The binding site on this TusA family sulfurtransferase from Bacillales mixes greasy and charged chemistry. A loop bearing cysteine and proline runs into a helical surface where leucine, methionine and tryptophan lie among acids and lysines. An antibody must cover the nonpolar parts without stranding the charges.

Target sequence: MSEPTVTESVDARGSYCPGPLMELVKTIKSAQVGDVIEILSNDEGSAKDIPVWVKKMKHELVYRKKVNDYWKIAIRKKH

Starting antibody Fv: VH: EVQLLESGGGLVQPGGSLRLSCAASGFTISDNLMAWVRQAPGKGLEWVSLLEPGTDKTYYADSVKGRFTISRDNSKNTLFLQMNRLRVEDTAVYFCVRAEGPKTWRLDLWGRGTLVTVSS VL: DIQMTQSPSTLSASVGDRVTMTCRASQTVLYFVAWYQQKPGKAPKLLIYQASNLQSGIPSRFSGSGSGTEFTLTISSLQPDDVATYYCQQSVLDLTFGLGTKVEIK

Predicted complex (target, then binder):
């Protein structure tokens, strides 16, 4: 229920896949372990693909929620 | 009819600057993701820069970040690459590229390229 | 930081042969791989996008497969016009190309 403090929020609305994923991957690369990265996307393909990528990379999906016409997706860097 | 034509290549000394141009015909560049990809003589392909439509978000390879700037002039339907502080390793044929198609960054239209040679 | 390793670096085959080349990513790129054909002195040409989708205008003898970290380009019956270098490219991080597979007619 309580949301963690987001370390960085990246606005990728207006981009098509794989643009939002690429922004997330670049941001995670420079983040510290334990950081919570939020990405905003209005691309449905990206909202589907980002959780798959997060799972395969063994990071943590903190939340994935739709807000009006876009998605907020937050992940915690685990390694 | 649909094509990209690069120009502005040439011989330049290390530390110099060049501006590449890419004239587009048969489509509107501002509606498309546009890119520069280079190929050093006898080597493989290396992406350089991307410019998204709409958002105008730019992306650069680490090797050129801070030195190269991608831009466009919509009134002339022309893409540019400003290259500053050139190095010998920037020597390559530079291709102007379009990525067209829904929800993919596929590079489906390539120009013929312009040669940049960085040498003393 | 995603490397794309192509193999073999050079492939010799006869006209009519089935030809297969591979591309391995150093980490998952899901399905975001494209394949390009380049002939000497020419610009590359897109063949396959999103791992397996054939680009419009490309002969049906070309096909792509794979996901995650391993990807394959196949030419079902090699033709003289297919002599070229083939590049894979991922678009998850830094748009990395492989070093290419050069295809020759024996």
């Amino acid at each position: 229920m309580s949301e963690p403090t987001v370390t960085e929020s990246v606005d990728a609305r207006g981009s098509y896949c794989p643009g939002p994923l690429m922004e997330l991957v670049k941001t995670i690369k420079s983040a510290q372990v334990g950081d919570v990265i939020e990405i905003l996307s209005n691309d449905e393909g990206s909202a589907k693909d980002i959780p798959v990528w997060v799972k395969k990379m063994k990071h943590e999906l903190v939340y994935r929620k739709k807000v009006n016409d876009y998605w907020k997706i937050a992940i915690r860097k685990k390694h | 009819e649909v094509q990209l034509l690069e120009s502005g290549g040439g011989l330049v000394q290390p530390g110099g600057s060049l501006r590449l141009s890419c004239a587009a015909s048969g489509f509107t560049i501002s509606d498309n993701l546009m890119a520069w990809v280079r190929q050093a003589p006898g080597k493989g392909l290396e992406w350089v820069s991307l410019l998204e439509p709409g958002t105008d978000k730019t992306y650069y390879a680490d090797s050129v970040k801070g030195r190269f700037t991608i831009s466009r002039d919509n009134s002339k339907n022309t893409l540019f690459l400003q290259m500053n502080r050139l190095r010998v390793e920037d020597t390559a044929v530079y291709f102007c590229v379009r990525a067209e198609g829904p929800k993919t960054w596929r590079l489906d239209l390539w120009g013929r390229g312009t040669l940049v040679t960085v040498s003393s | 930081d995603i490397q794309m390793t192509q193999s073999p670096s050079t492939l010799s085959a006869s006209v009519g042969d089935r030809v297969t080349m591979t591309c391995r990513a150093s980490q998952t790129v899901l399905y975001f791989v494209a394949w390009y054909q380049q002939k000497p002195g020419k610009a590359p040409k897109l063949l396959i996008y999103q791992a397996s989708n054939l680009q419009s205008g490309i002969p049906s003898r070309f096909s792509g497969s794979g996901s995650g970290t391993e990807f394959t380009l196949t030419i079902s019956s090699l033709q003289p016009d297919d002599v070229a270098t083939y590049y894979c490219q991922q678009s998850v991080l830094d748009l990395t190309f492989g070093l290419g597979t050069k295809v020759e007619i024996k």

Every structure and binding verdict here is computed, with none measured. Antibody residues are marked HC (heavy chain) or LC (light chain), unmarked residues are the target's, and numbering is sequential along each chain. Each step tests swaps on the template, the best design so far.

## Step 1: LC Leu30

The first swap is LC leucine 30 to tyrosine, in CDR-L1, where the leucine rests against Asp49, Trp53 and Lys56. It is predicted to diminish binding sharply. No reliable pose emerges, perhaps because a rigid ring fits poorly against this helix.

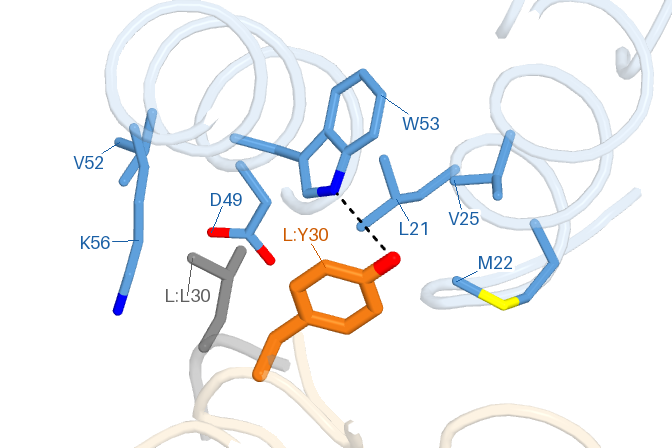
LC leucine 30 to tyrosine near Asp49, Trp53 and Lys56, with the old side chain gray, the new one orange and target residues blue. Each close-up shows one of several predicted models, with close polar atoms joined by dashes; a bond that most other predictions lack is treated as absent in the text.

## Step 2: LC Phe32

LC phenylalanine 32 to aspartate replaces a ring touching Pro18, Leu21 and Asp49. By the model, this variant is far less likely to bind. Its placement is uncertain, but the swap would plausibly strip nonpolar cover and put an acid beside Asp49.

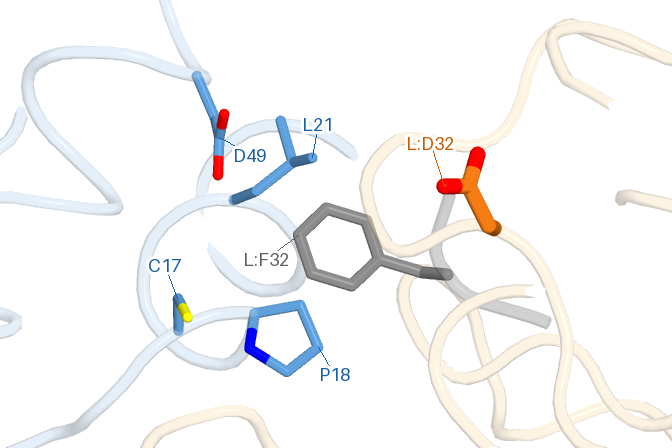
LC phenylalanine 32 to aspartate, overlaid on the earlier pose near Pro18, Leu21 and Asp49.

## Step 3: HC Thr104

In CDR-H3, HC threonine 104 to asparagine changes a residue that only grazes Cys17. The swap is predicted to boost binding and enters the template. HC Asn104 forms a backbone-to-backbone hydrogen bond with Cys17, so the side chain may help indirectly, by letting the loop adjust.

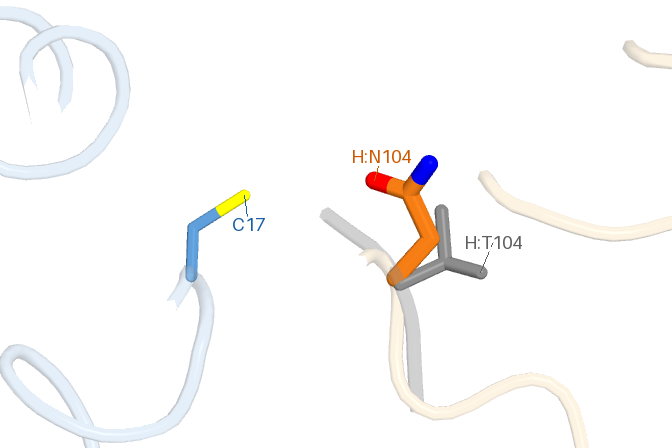
HC threonine 104 to asparagine beside Cys17.

## Step 4: HC Lys57 and Tyr59

Two CDR-H2 swaps come together: HC lysine 57 to threonine and HC tyrosine 59 to asparagine. The lysine forms a salt bridge with Glu23, while the tyrosine contacts Met22 and hydrogen-bonds to Glu23.

The pair is less likely to bind, by the model. HC Asn59 hydrogen-bonds to Glu23 and Lys26 but leaves Met22, and HC Thr57 hardly reaches Glu23. Either the lost charge pair or the lost ring could be responsible.

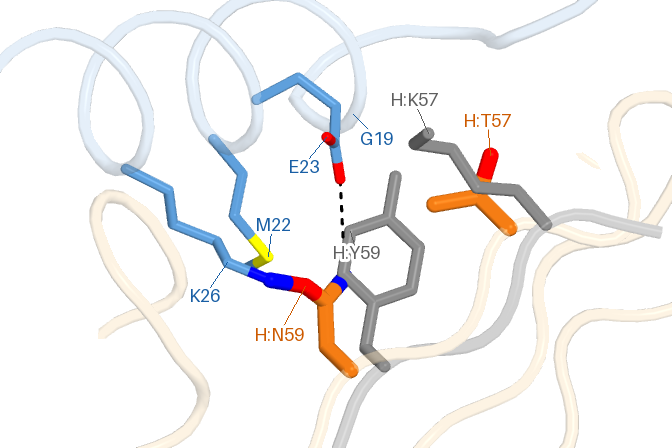
HC lysine 57 to threonine and tyrosine 59 to asparagine, near Met22, Glu23 and Lys26.

## Step 5: HC Trp105

HC tryptophan 105 to tyrosine shrinks the CDR-H3 ring lying over Pro18, Gly19 and Met22. Predicted binding diminishes. The tyrosine keeps Pro18 and Met22 but misses Gly19, and LC Phe32 loses touch with Leu21, suggesting looser packing around the smaller ring.

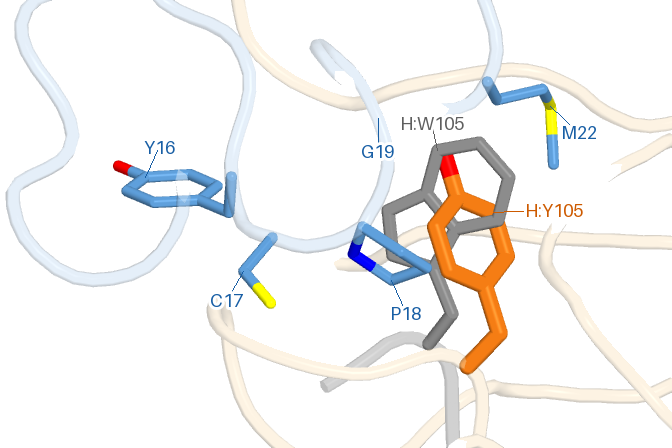
HC tryptophan 105 to tyrosine near Pro18, Gly19 and Met22.

## Step 6: LC Leu30, Tyr31 and Val92

This step combines LC leucine 30 to isoleucine, tyrosine 31 to arginine and valine 92 to tyrosine. The leucine meets Asp49, Trp53 and Lys56, the tyrosine hydrogen-bonds to Asp49, and the CDR-L3 valine touches Leu21.

The model finds binding much less likely and settles on no dependable pose. Crowding near Leu21 is possible, but no single swap can be blamed.

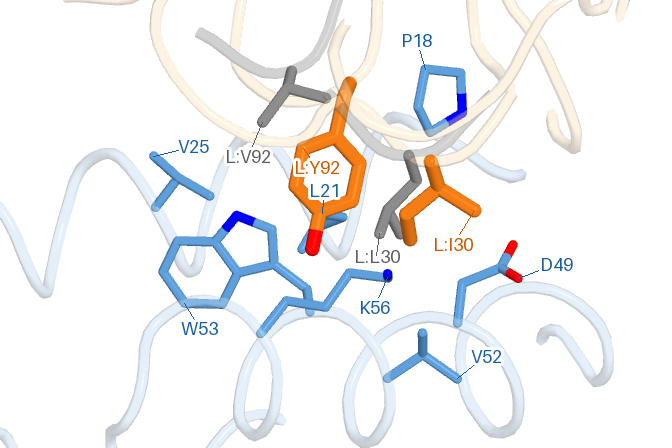
LC valine 92 to tyrosine and leucine 30 to isoleucine, overlaid on the earlier pose near Leu21 and Trp53.

## Step 7: LC Tyr31

LC tyrosine 31 to glutamate alters a residue that both leans on Asp49 and hydrogen-bonds to it. The swap is predicted to diminish binding. The glutamate makes no lasting target contact, as might be expected when a hydrogen-bond donor gives way to a like charge.

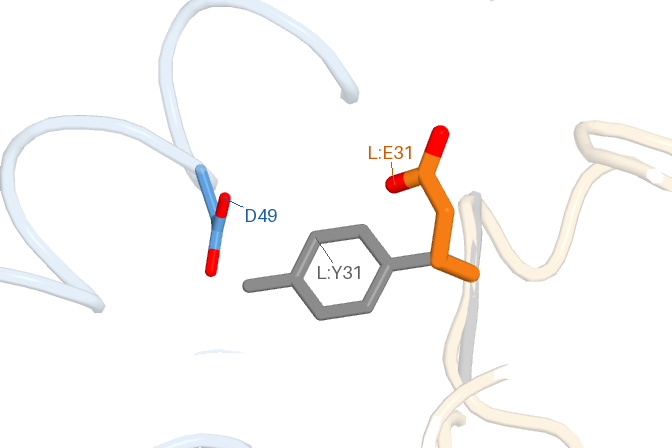
LC tyrosine 31 to glutamate near Asp49.

## Step 8: LC Leu93 and Asp94

In CDR-L3, LC leucine 93 to methionine accompanies LC aspartate 94 to glycine. The leucine touches Val25 and Lys26. The aspartate, paired with Lys26 in the starting design, now merely brushes Met22.

By the model, the result is more likely to bind, and it becomes the template. LC Met93 keeps Val25, LC Gly94 still brushes Met22, and HC Asp62 gains a salt bridge with Lys29. A small repositioning may explain the gain, though neither swap is tested alone.

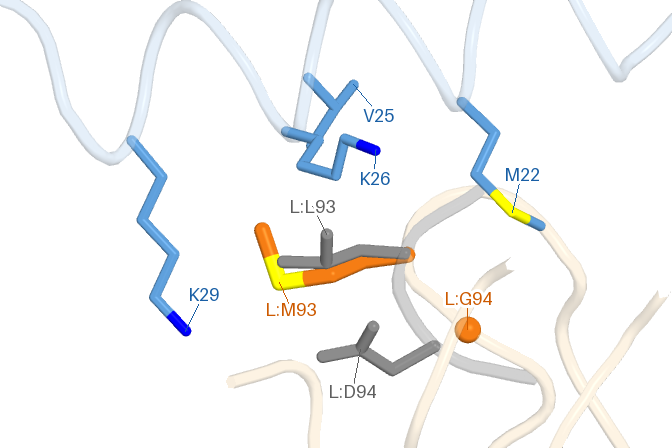
LC leucine 93 to methionine and aspartate 94 to glycine, near Met22, Val25, Lys26 and Lys29.

## Step 9: HC Trp105

HC tryptophan 105 to tyrosine returns on the updated template, where the tryptophan still covers Pro18, Gly19 and Met22. Again the model rates binding less likely. This time the tyrosine reaches all the same residues, so the contacts leave the drop unexplained.

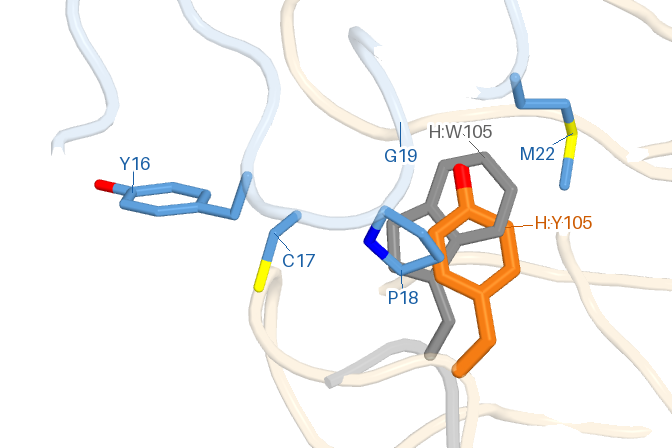
HC tryptophan 105 to tyrosine beside Pro18, Gly19 and Met22.

## Step 10: LC Tyr31 and Ser91

LC tyrosine 31 to leucine replaces the partner of Asp49, while LC serine 91 to alanine trims a residue skimming Pro18 and Met22. Together they are predicted to diminish binding greatly. The alanine skims the same residues, but the leucine holds no stable contact, and HC Tyr59 loses a contact with Lys26. The missing hydrogen bond is a likely contributor.

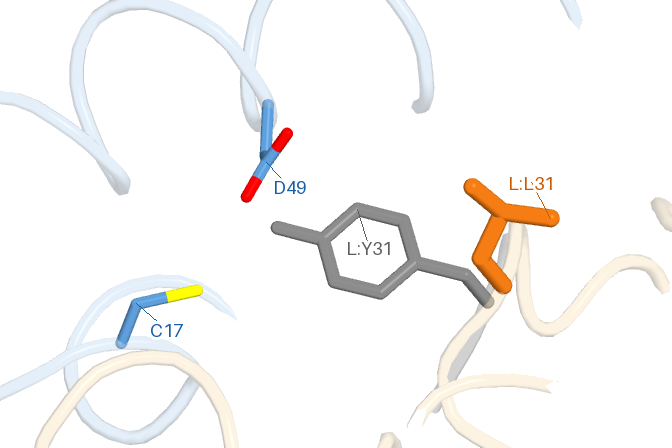
LC tyrosine 31 to leucine near Cys17 and Asp49.

## Step 11: LC Tyr31

LC tyrosine 31 to isoleucine changes the Asp49 partner on its own. This design is far less likely to bind, by the model. The isoleucine finds no consistent contact, HC Thr55 leaves Gly14, and HC Glu52 sits close to the like-charged Glu23. Losing the hold on Asp49 may unsettle the wider interface.

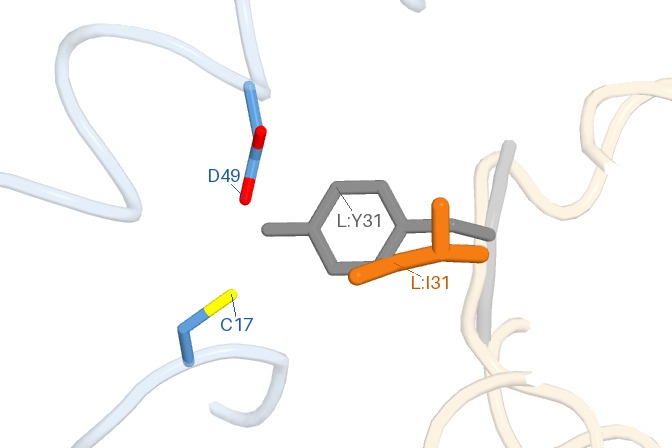
LC tyrosine 31 to isoleucine near Cys17 and Asp49.

## Step 12: LC Leu30 and Tyr31

LC leucine 30 to arginine and LC tyrosine 31 to leucine replace the neighbors that together engage Asp49, Trp53 and Lys56. Predicted binding falls steeply, with no trustworthy pose. Arginine could in principle pair with Asp49, but it would also approach Lys56, and the tyrosine's hydroxyl is gone.

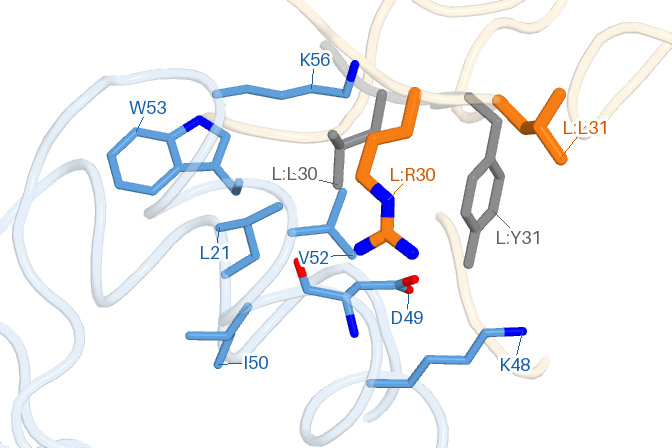
LC leucine 30 to arginine and tyrosine 31 to leucine, overlaid on the earlier pose near Asp49, Trp53 and Lys56.

## Step 13: HC Pro102, HC Trp105 and LC Met93

Here the swaps are HC proline 102 to lysine, HC tryptophan 105 to tyrosine and LC methionine 93 to aspartate. The old residues touch Tyr16, the Pro18/Gly19/Met22 patch and Val25, respectively.

The combination is predicted to boost binding, and all three enter the template. Each keeps those contacts, and LC Asp93 adds a salt bridge with Lys29. Meanwhile HC Asp62 loses its bridge to that lysine, and HC Lys103 leaves Tyr16. The new charge pair may help, but credit cannot be assigned. Since the tyrosine swap lost twice alone, its companions may offset it or change its fit.

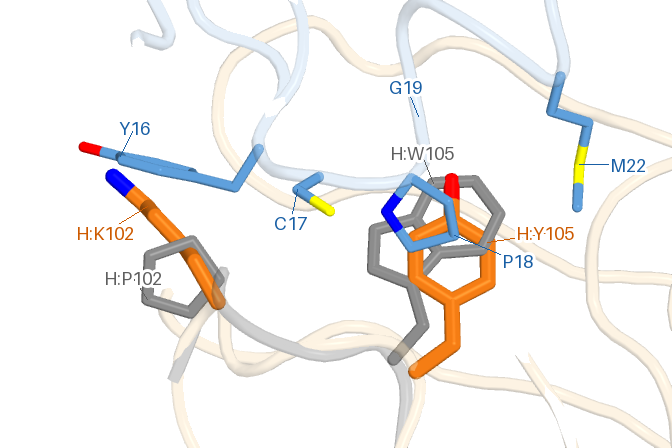
HC tryptophan 105 to tyrosine and proline 102 to lysine, near Tyr16, Pro18 and Met22.

## Step 14: LC Ser91

LC serine 91 to leucine enlarges a residue in faint contact with Pro18 and Met22. Predicted binding is essentially unchanged, so the template keeps serine. LC Asp93 gains some packing against Lys29, but the leucine stays peripheral, apparently adding little useful surface.

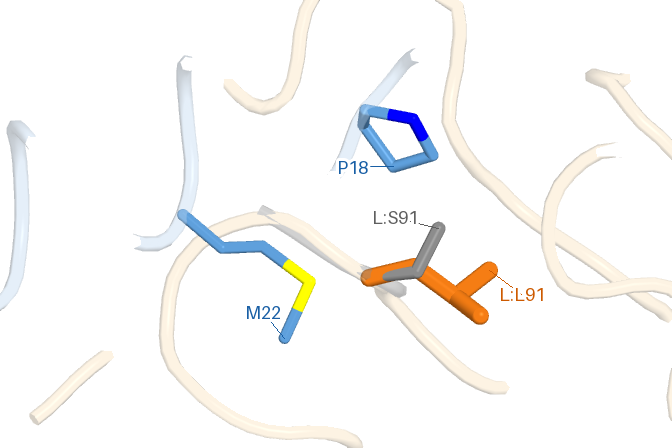
LC serine 91 to leucine near Pro18 and Met22.

## Step 15: LC Gly94

LC glycine 94 to serine adds a small side chain at the fringe of Met22. The model predicts that this diminishes binding severely. Serine touches Met22 just as lightly, so contacts offer no explanation. The loop may now depend on glycine's flexibility, although earlier templates carried aspartate here.

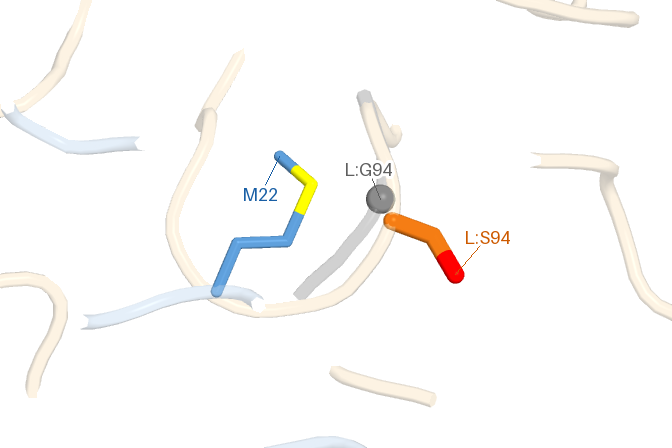
LC glycine 94 to serine near Met22.

## Step 16: HC Leu50, HC Tyr59 and LC Thr28

HC leucine 50 to alanine joins HC tyrosine 59 to arginine and LC threonine 28 to tyrosine. The leucine grazes Met22, the tyrosine engages Met22, Glu23 and Lys26, and the threonine touches Lys56 and Met57.

Binding becomes less likely, by the model. HC Arg59 keeps Met22 and forms a salt bridge with Glu23, HC Ala50 loses contact, and LC Tyr28 meets Trp53 and Lys56. HC Lys103 regains Tyr16, but HC Tyr105 leaves Gly19 and LC Leu30 leaves Lys56. The scattered packing losses may outweigh the new bridge.

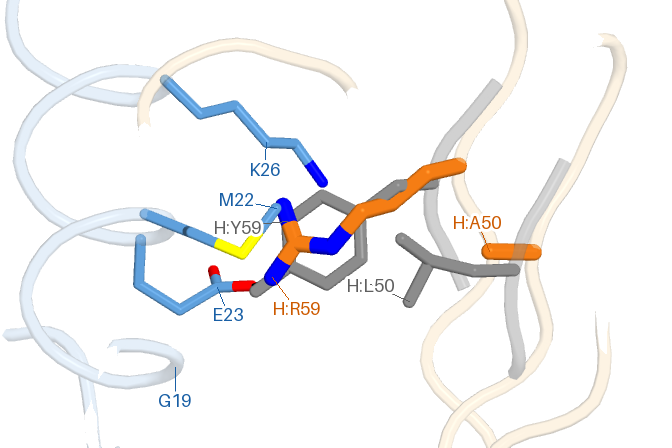
HC tyrosine 59 to arginine and leucine 50 to alanine, near Met22, Glu23 and Lys26.

## Step 17: HC Leu50, HC Thr55 and LC Val92

HC leucine 50 to tryptophan, HC threonine 55 to alanine and LC valine 92 to tryptophan alter residues beside Met22, Gly14 and Leu21, respectively. The trio is far less likely to bind, by the model, and yields no credible pose. Two bulky rings may overfill the interface.

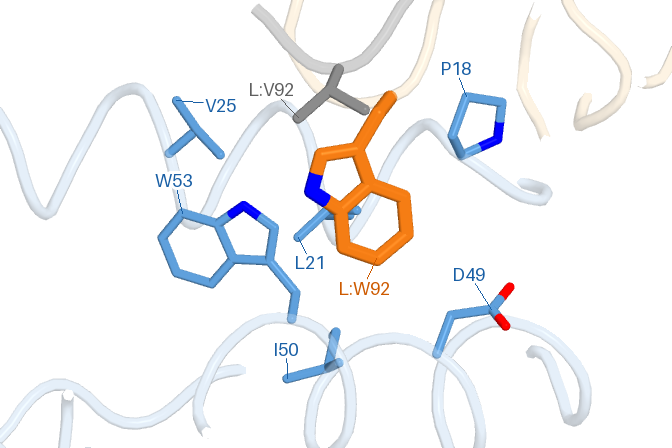
LC valine 92 to tryptophan, overlaid on the earlier pose near Pro18, Leu21 and Val25.

## What the target wants

The best design is the template from step 13, carrying HC Lys102, Asn104 and Tyr105 with LC Asp93 and Gly94. It is predicted to be far more likely to bind than the start, with a confidently modelled interface.

Final sequence: VH: EVQLLESGGGLVQPGGSLRLSCAASGFTISDNLMAWVRQAPGKGLEWVSLLEPGTDKTYYADSVKGRFTISRDNSKNTLFLQMNRLRVEDTAVYFCVRAEGKKNYRLDLWGRGTLVTVSS VL: DIQMTQSPSTLSASVGDRVTMTCRASQTVLYFVAWYQQKPGKAPKLLIYQASNLQSGIPSRFSGSGSGTEFTLTISSLQPDDVATYYCQQSVDGLTFGLGTKVEIK

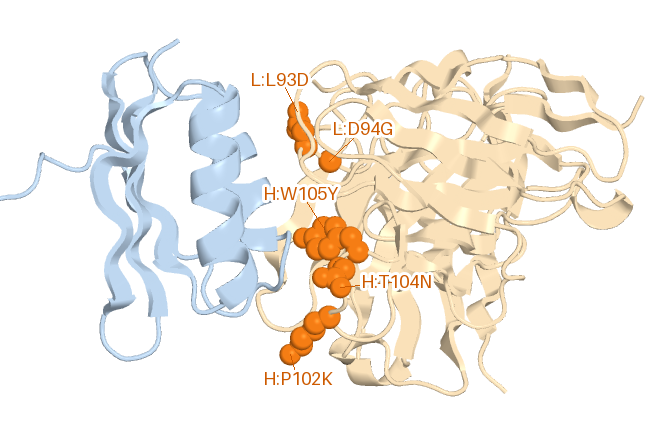
The final complex, with the target pale blue, the binder pale orange and side chains that differ from the start as orange spheres.

The predictions favor keeping CDR-L1 intact: a compact hydrophobe at LC Leu30 against Val52 and Trp53, an aromatic hydrogen-bond donor at LC Tyr31 for Asp49, and a nonpolar ring at LC Phe32 over Pro18 and Leu21. Pro18, Gly19 and Met22 suit an aromatic at HC 105, with tryptophan preferred in single swaps and tyrosine succeeding only in combination. Asparagine is favored at HC 104, although its backbone bond is not among the final contacts.

On less direct evidence, the predictions also favor HC Lys57 and Tyr59 by Glu23, an acid at LC 93 facing Lys29, and small LC Val92 against Leu21. They disfavor acids near Asp49, aliphatic replacements for LC Tyr31, serine in place of LC Gly94, and a large ring at LC 30 or, more tentatively, LC 92.